# Exploring a minibinder interface, step by step

The target is the probable neutral protease 2 homolog MCYG_00239 from Arthroderma otae.

Target sequence: TKIDMQSCGNRQELQALTAALSASAKLSSMSAQAVGQNQQKYMEYFKDPKYAKTVQSRFQAVAKESSSTNNGGTTYFCSDVMGGCEEGVLAYTLPSRNQVYNCPIYYSELPPLTKECHAQDQATTTLHELTHNPAVQEPFCEDNGYGYERATALSAEKAVQNADSYALFANAVYVGC

Starting minibinder: MSDEELKEKIKEVKALLKKGKFEEAKEILAKPKVLMDILFLLEKGENLPVEKKIEFIERFLKALQ

Folding the sequences together gives this model.
């Protein structure tokens, strides 16, 4: 992803975003392998083997975009340049522009990478937002359900297009839950 | 889409939102590519009061300039 340096003038925010992109690349790569190697975990989140290649491909595309330092098809802003932040919003994406924006609570409320199951962190939030970008993989993901219970209750068709399903799967693979 | 067409579509969307016709507002926003980002932001804040939804639209349009 291309980092917008004008919005990333705060050193702590830039460092957090850079670390989150590095972690997102590793988490997505691990998750792509897990799609093929851990059928039980795949089925828990994505339900139907017919989407396995689509899910694996999306994780591979997120890994590629996350690791494309100051390159790739997306632009990542450290702050709320477009005014999409509101109470409770960690980050947002403008899918027609392939642009991602972190909100203040991304930095103040989230750890960089948690060992807690079904929990949020900066790495998996960044992974989540990257799935909303057509430049990563079409069709881009929507927000069909947040959190473990809602995400794992989705049909296969909704889950394959649900950004948080990818973040939660990556967390589960990383933590070993 | 022309600037005039954009202004008319946004005026219509605001009017629908004030009337509580959220699904109709989304249908207008789903058609042109330039409006899709507004649709996505509104869906993220779907449970917000209508005044906050209108604030999102206005902030987004100002930022586009």
């Amino acid at each position: 992803t291309k980092i917008d340096m004008q919005s990333c003038g705060n050193r702590q925010e830039l460092q957090a975003l850079t670390a989150a992109l590095s972690a997102s690349a590793k988490l997505s790569s691990m998750s792509a392998q897990a799609v093929g190697q851990n059928q039980q975990k795949y089925m828990e989140y994505f339900k139907d083997p017919k989407y396995a290649k689509t899910v694996q491909s999306r994780f591979q595309a997120v890994a590629k975009e996350s690791s494309s330092t100051n390159n790739g098809g997306t632009t990542y802003f450290c702050s709320d340049v477009m005014g999409g932040c509101e109470e409770g919003v960690l980050a947002y994406t403008l899918p027609s522009r392939n642009q991602v924006y972190n909100c203040p609570i991304y930095y103040s409320e989230l750890p960089p990478l948690t060992k807690e199951c079904h929990a949020q962190d900066q790495a998996t939030t960044t992974l989540h937002e990257l799935t909303h970008n057509p430049a990563v993989q079409e069709p881009f993901c929507e927000d069909n359900g947040y959190g473990y219970e809602r995400a794992t209750a989705l049909s296969a068709e909704k889950a394959v297009q649900n950004a948080d399903s990818y973040a939660l799967f990556a967390n589960a693979v990383y933590v070993g839950c | 889409m022309s600037d005039e067409e954009l202004k008319e579509k946004i005026k219509e969307v605001k009017a629908l939102l004030k009337k509580g016709k959220f699904e109709e507002a989304k249908e207008i926003l789903a058609k042109p590519k330039v409006l899709m980002d507004i649709l996505f932001l509104l869906e993220k804040g779907e449970n917000l009061p209508v005044e906050k939804k209108i604030e999102f639209i206005e902030r987004f349009l100002k930022a586009l300039q």

All structures and outcomes here come from computation, and none has been measured in an experiment.

## Step 1: Phe40→Trp

What does Phe40→Trp do in the binder's third helix?

Result: It is predicted to weaken binding, so the starting design remains the running best. Phenylalanine lies against the target's Thr93, Pro95, His132 and Phe140, whereas the tryptophan variant cannot be placed reliably. Its double ring may be too bulky for this patch.

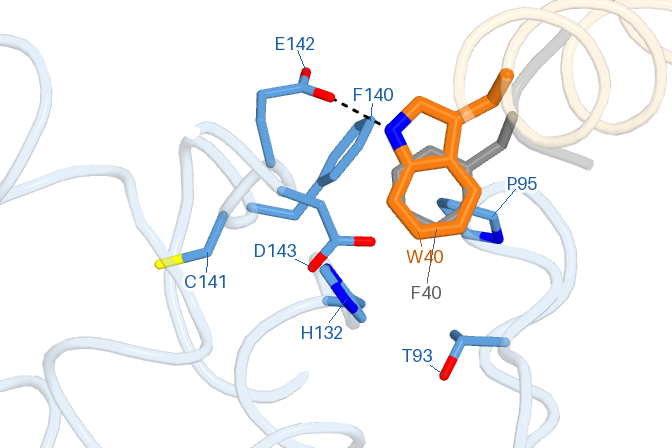
Phe40→Trp, with the old side chain gray, the new one orange, and target residues including Pro95, His132 and Phe140 blue. These views use one predicted model apiece and draw its polar contacts as dashes; the description keeps to bonds found in a majority of the models.

## Step 2: Leu64→Gln

How does Leu64→Gln fare in the binder's fourth helix?

Result: A predicted loss, and leucine stays. Leu64 rests on the target's Met82, a nonpolar pairing that a polar amide probably serves poorly. The variant's position is too uncertain to confirm this.

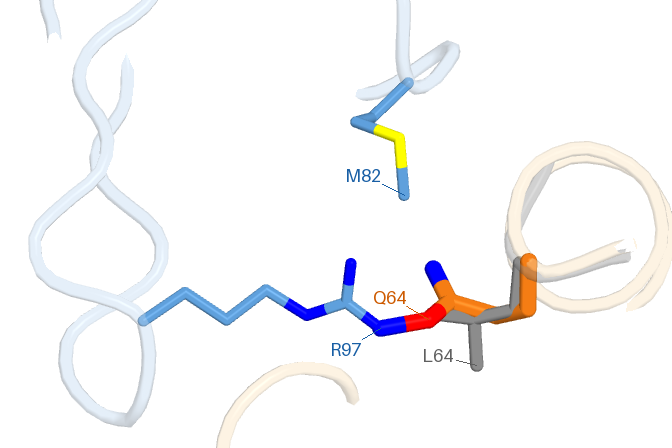
Leu64→Gln beside target Met82 and Arg97.

## Step 3: Gly45→Ile

What happens when Gly45→Ile adds a side chain to the binder's third helix?

Result: The design is predicted to bind more tightly and becomes the running best. Glycine has no consistent partner, while isoleucine reaches Glu86 in a target loop. It may cover the nonpolar stem of that glutamate, and replacing flexible glycine could also steady the helix.

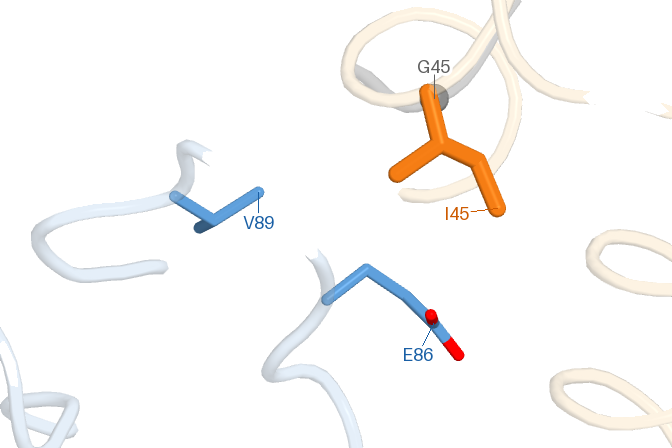
Gly45→Ile with target Glu86 and Val89.

## Step 4: Arg59→Tyr and Phe60→Ile

What follows from pairing Arg59→Tyr with Phe60→Ile in the binder's fourth helix?

Result: A large predicted loss, so neither is kept. Arg59 forms a salt bridge with target Glu86 and hydrogen bonds to the backbone of Gly83 and Cys85. Phe60 covers target Met82 and Leu94. No dependable arrangement emerges for the variant. Losing the charge or the ring at position 60 could be responsible, as could both.

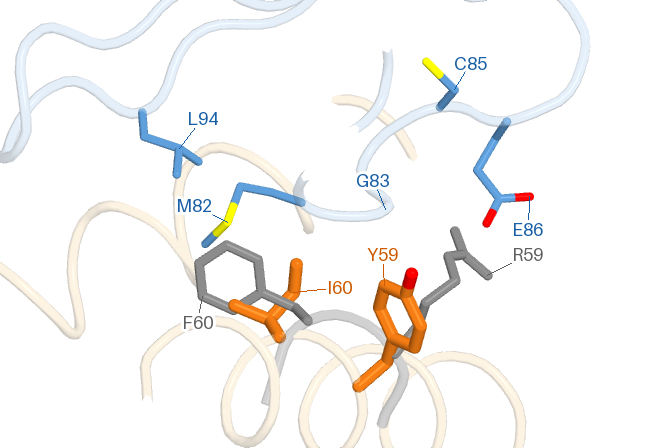
Arg59→Tyr and Phe60→Ile with target Met82, Gly83, Cys85, Glu86 and Leu94.

## Step 5: Lys52→His and Ala63→Val

How does the same binder helix take Lys52→His with Ala63→Val?

Result: The pair is strongly disfavored by the calculation and is dropped. Beforehand, Lys52 grazes target Glu86 and Ala63 sits against target Met82; afterwards, the binder's placement is uncertain. Valine might crowd the methionine, and histidine might offer less attraction to the glutamate, but their effects cannot be separated.

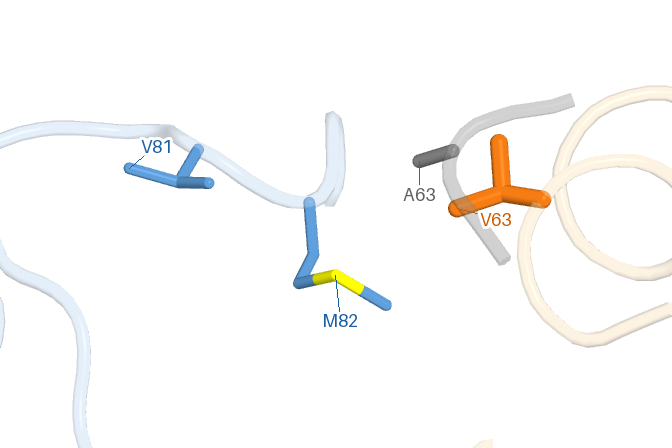
Ala63→Val near target Val81 and Met82.

## Step 6: Leu41→Lys, Phe56→Leu, Arg59→Lys and Phe60→Ile

What comes of Leu41→Lys in the binder's third helix, with Phe56→Leu, Arg59→Lys and Phe60→Ile in its fourth?

Result: This is expected to be a much weaker binder, and the running best stands. The substitutions alter the partners of target Tyr92 and Leu94 (Leu41), Gly84 (Phe56), Gly83, Cys85 and Glu86 (Arg59), and Met82 and Leu94 (Phe60). Burying a charge at position 41 is one plausible cost, though there is no trustworthy model of the new contacts.

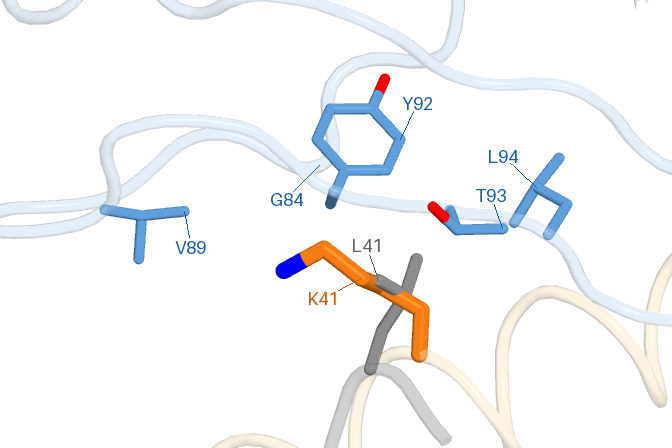
Leu41→Lys among target residues including Gly84, Tyr92 and Leu94.

## Step 7: Leu41→Ile

What does moving a side-chain branch do, as in the binder's Leu41→Ile?

Result: A predicted gain, which is carried forward. Isoleucine keeps leucine's contacts with target Tyr92 and Leu94 and adds Gly84. The binder's Lys52 also settles against target Glu86, and its Phe56 against target Gly83. Branching nearer the backbone seems to fit this loop more closely.

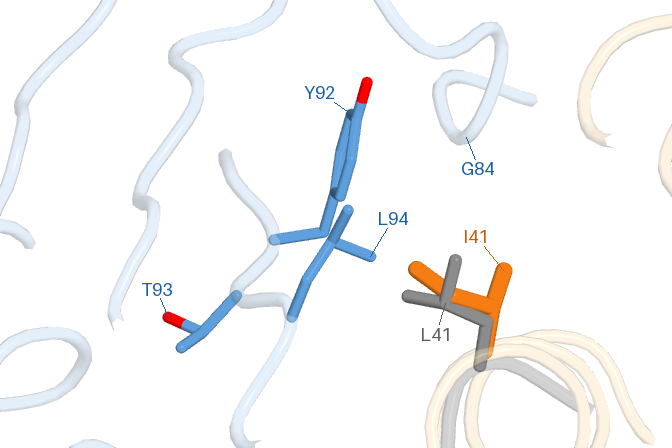
Leu41→Ile with target Gly84, Tyr92, Thr93 and Leu94.

## Step 8: Ile41→Leu and Lys44→Arg

How do Ile41→Leu and Lys44→Arg act together in the binder's third helix?

Result: The variant is predicted to bind more weakly and is set aside. Arginine retains lysine's salt bridges to target Glu129 and Asp143 and adds a hydrogen bond to His132. However, the contacts gained in step 7 disappear. The return to leucine could explain the loss, so arginine's own effect remains open.

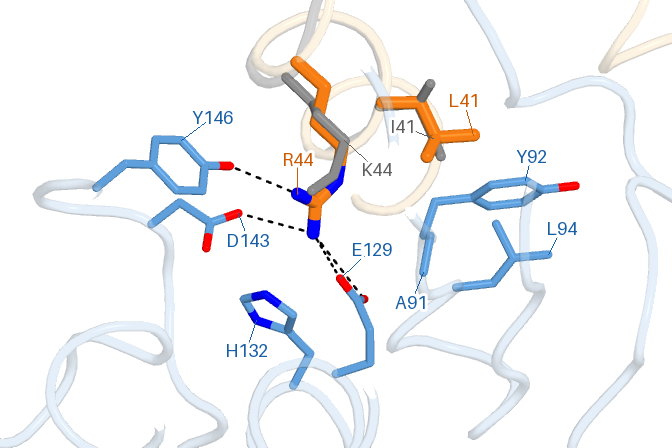
Lys44→Arg and Ile41→Leu with target residues including Tyr92, Leu94, Glu129, His132 and Asp143.

## Step 9: Ile45→Gly

With Ile41 in the binder, what is the effect of Ile45→Gly?

Result: Binding is predicted to weaken greatly, so Ile45 stays. Both position 45 and the binder's Lys52 lose contact with target Glu86. Together with step 3, this suggests that isoleucine helps seat the binder against that loop.

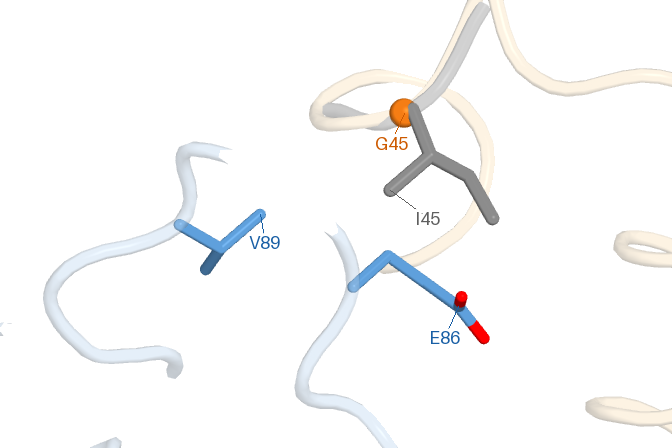
Ile45→Gly beside target Glu86 and Val89.

## Step 10: Phe40→Ile

What if Phe40→Ile replaces a binder ring with a branched chain?

Result: Predicted binding is essentially unchanged, and Phe40 is retained. Isoleucine still meets target Pro95, His132 and Phe140, and adds Glu142. The binder's Glu43 gains a hydrogen bond to the backbone of target Asp143 but approaches like charges, while its Asp37 loses a salt bridge to target Arg97. These and other shifts may cancel.

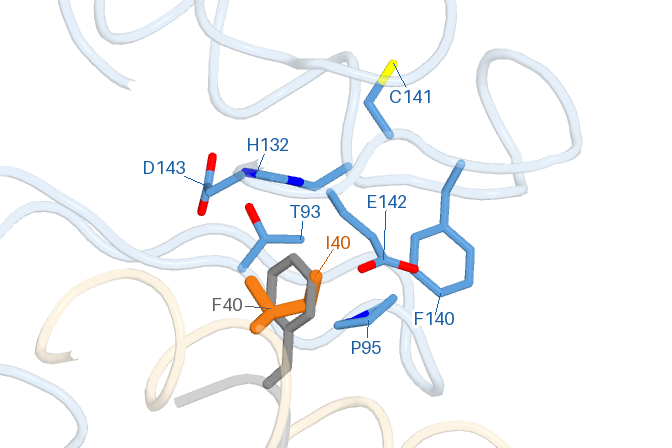
Phe40→Ile with target residues including Pro95, His132, Phe140 and Glu142.

## Step 11: Leu64→Ile

How does the binder respond to Leu64→Ile?

Result: The calculation finds little difference, and leucine remains. Isoleucine only brushes target Met82 and Arg97, where leucine lies firmly against Met82. Set beside the glutamine of step 2, this suggests that nonpolar character matters more here than exact shape.

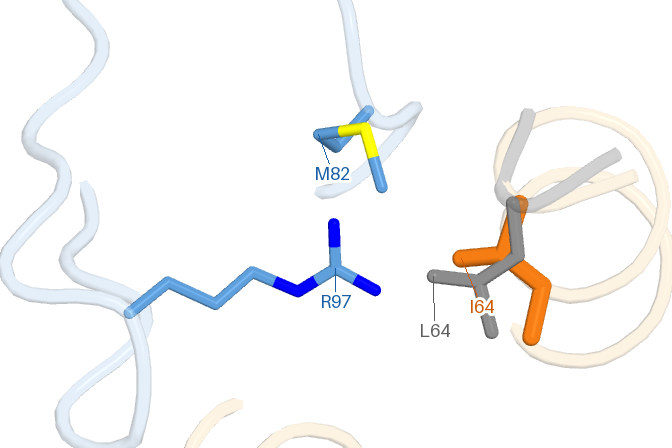
Leu64→Ile near target Met82 and Arg97.

## Step 12: Phe60→Ala

What does the binder substitution Phe60→Ala do alone?

Result: A large predicted loss, so it is discarded. A methyl group probably cannot span target Met82 and Leu94 as the ring does, and the complex is no longer modelled with confidence. Losing this ring may also have contributed in steps 4 and 6.

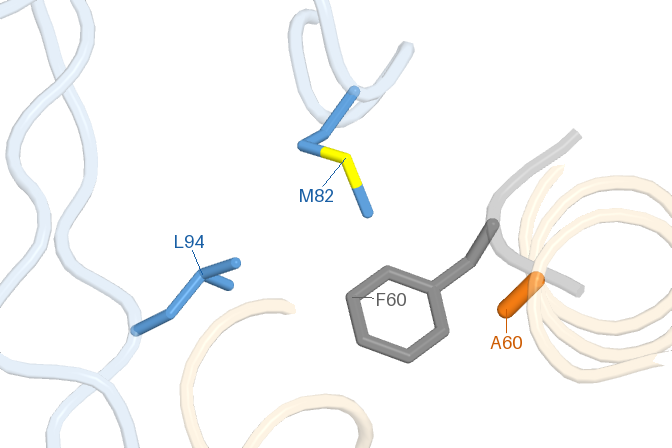
Phe60→Ala with target Met82 and Leu94.

## Step 13: Lys44→Tyr

What happens when Lys44→Tyr puts a phenol ring in the binder's third helix?

Result: The design is predicted to bind far more weakly, and lysine is kept. Tyrosine still touches target Tyr92 and forms hydrogen bonds to Glu129 and His132, but the salt bridges to Glu129 and Asp143 vanish. Neutral hydrogen bonds appear unable to replace a positive charge at this acidic site.

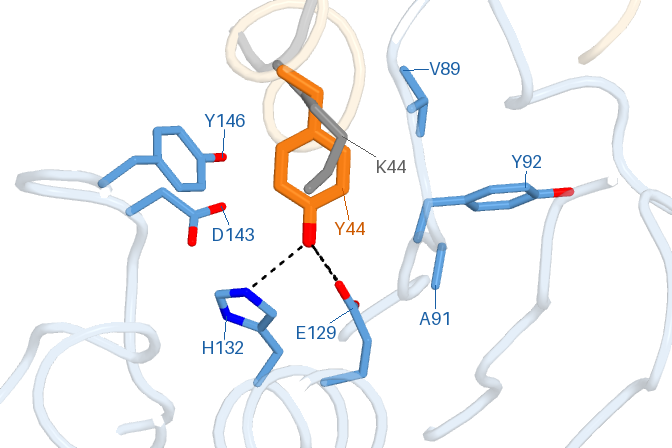
Lys44→Tyr among target residues including Tyr92, Glu129, His132 and Asp143.

## Step 14: Lys19→Glu and Phe60→Tyr

How does Lys19→Glu, in the binder's first helix, combine with Phe60→Tyr?

Result: The pair is favored by the calculation and enters the running best. Position 19 makes no lasting target contact in either form, and tyrosine covers target Met82 and Leu94 just as phenylalanine does. The contacts do not explain the gain, and neither substitution can be credited alone.

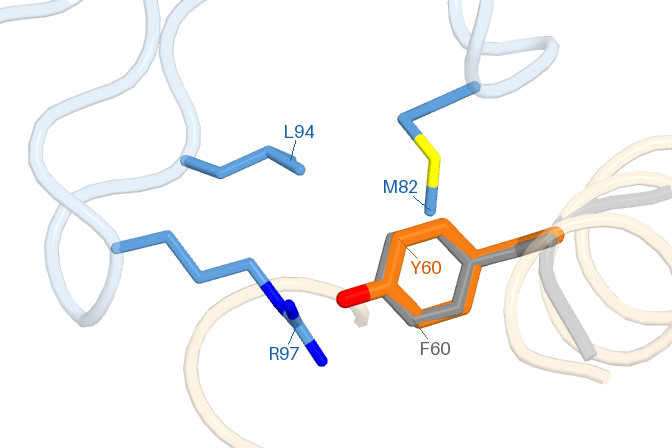
Phe60→Tyr with target Met82, Leu94 and Arg97.

## Step 15: Pro32→Asp, Lys33→Ala, Phe56→Val and Tyr60→Phe

What results from Pro32→Asp in a binder loop, Lys33→Ala in the third helix, and Phe56→Val and Tyr60→Phe in the fourth?

Result: Together they are predicted to strengthen binding, and all are kept. Position 32 still lacks a steady partner, and Ala33 has less contact with target Ser96 than lysine. Position 56 keeps target Gly84 and exchanges Gly83 for Glu86, while position 60 keeps its partners. The binder's Lys52 gains a salt bridge to target Glu86 and its Leu48 reaches Glu87, although its Met36 and Ile41 leave target Phe140 and Tyr92, respectively. A closer fit around Glu86 may be the reason, but no substitution is isolated.

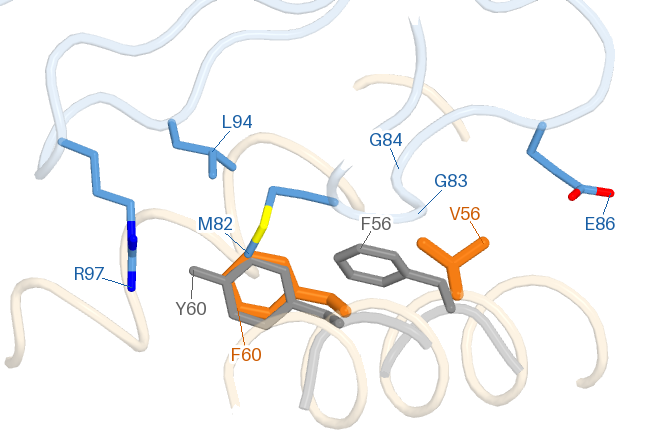
Phe56→Val and Tyr60→Phe with target residues including Met82, Gly84, Glu86 and Leu94.

## What the target wants from a binder

The design from step 15 is the overall best and is predicted to bind far more tightly than the start. It carries Lys19→Glu, Pro32→Asp, Lys33→Ala, Leu41→Ile, Gly45→Ile and Phe56→Val.

Final sequence: MSDEELKEKIKEVKALLKEGKFEEAKEILAKDAVLMDILFILEKIENLPVEKKIEVIERFLKALQ

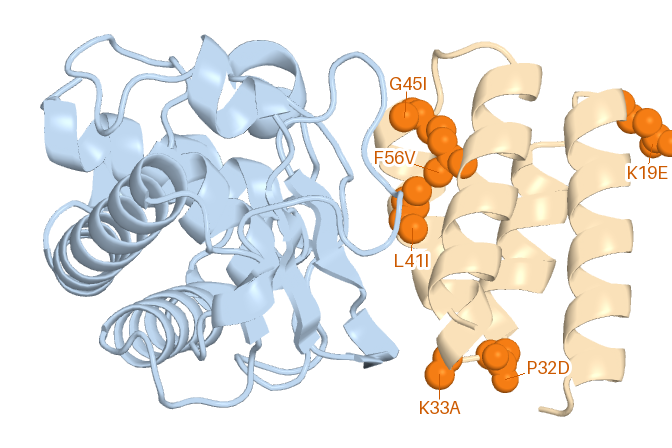
The final complex, with the target pale blue, the binder pale orange, and side chains that differ from the start as orange spheres.

The predictions favor a positive charge at binder position 44, facing target Glu129 and Asp143, and an aromatic ring at 60, over target Met82 and Leu94. They also favor isoleucine at 41, against target Gly84 and Leu94, and at 45, against target Glu86. The binder's Lys52 and Arg59 form salt bridges with that glutamate, and its Asp37 hydrogen-bonds to target Ser96, though none of these is tested alone.

Binder positions 40 and 64 appear to need nonpolar side chains but accept isoleucine as an alternative. The calculations argue against tryptophan at 40 and glutamine at 64, and strongly against tyrosine at 44, glycine at 45 and alanine at 60.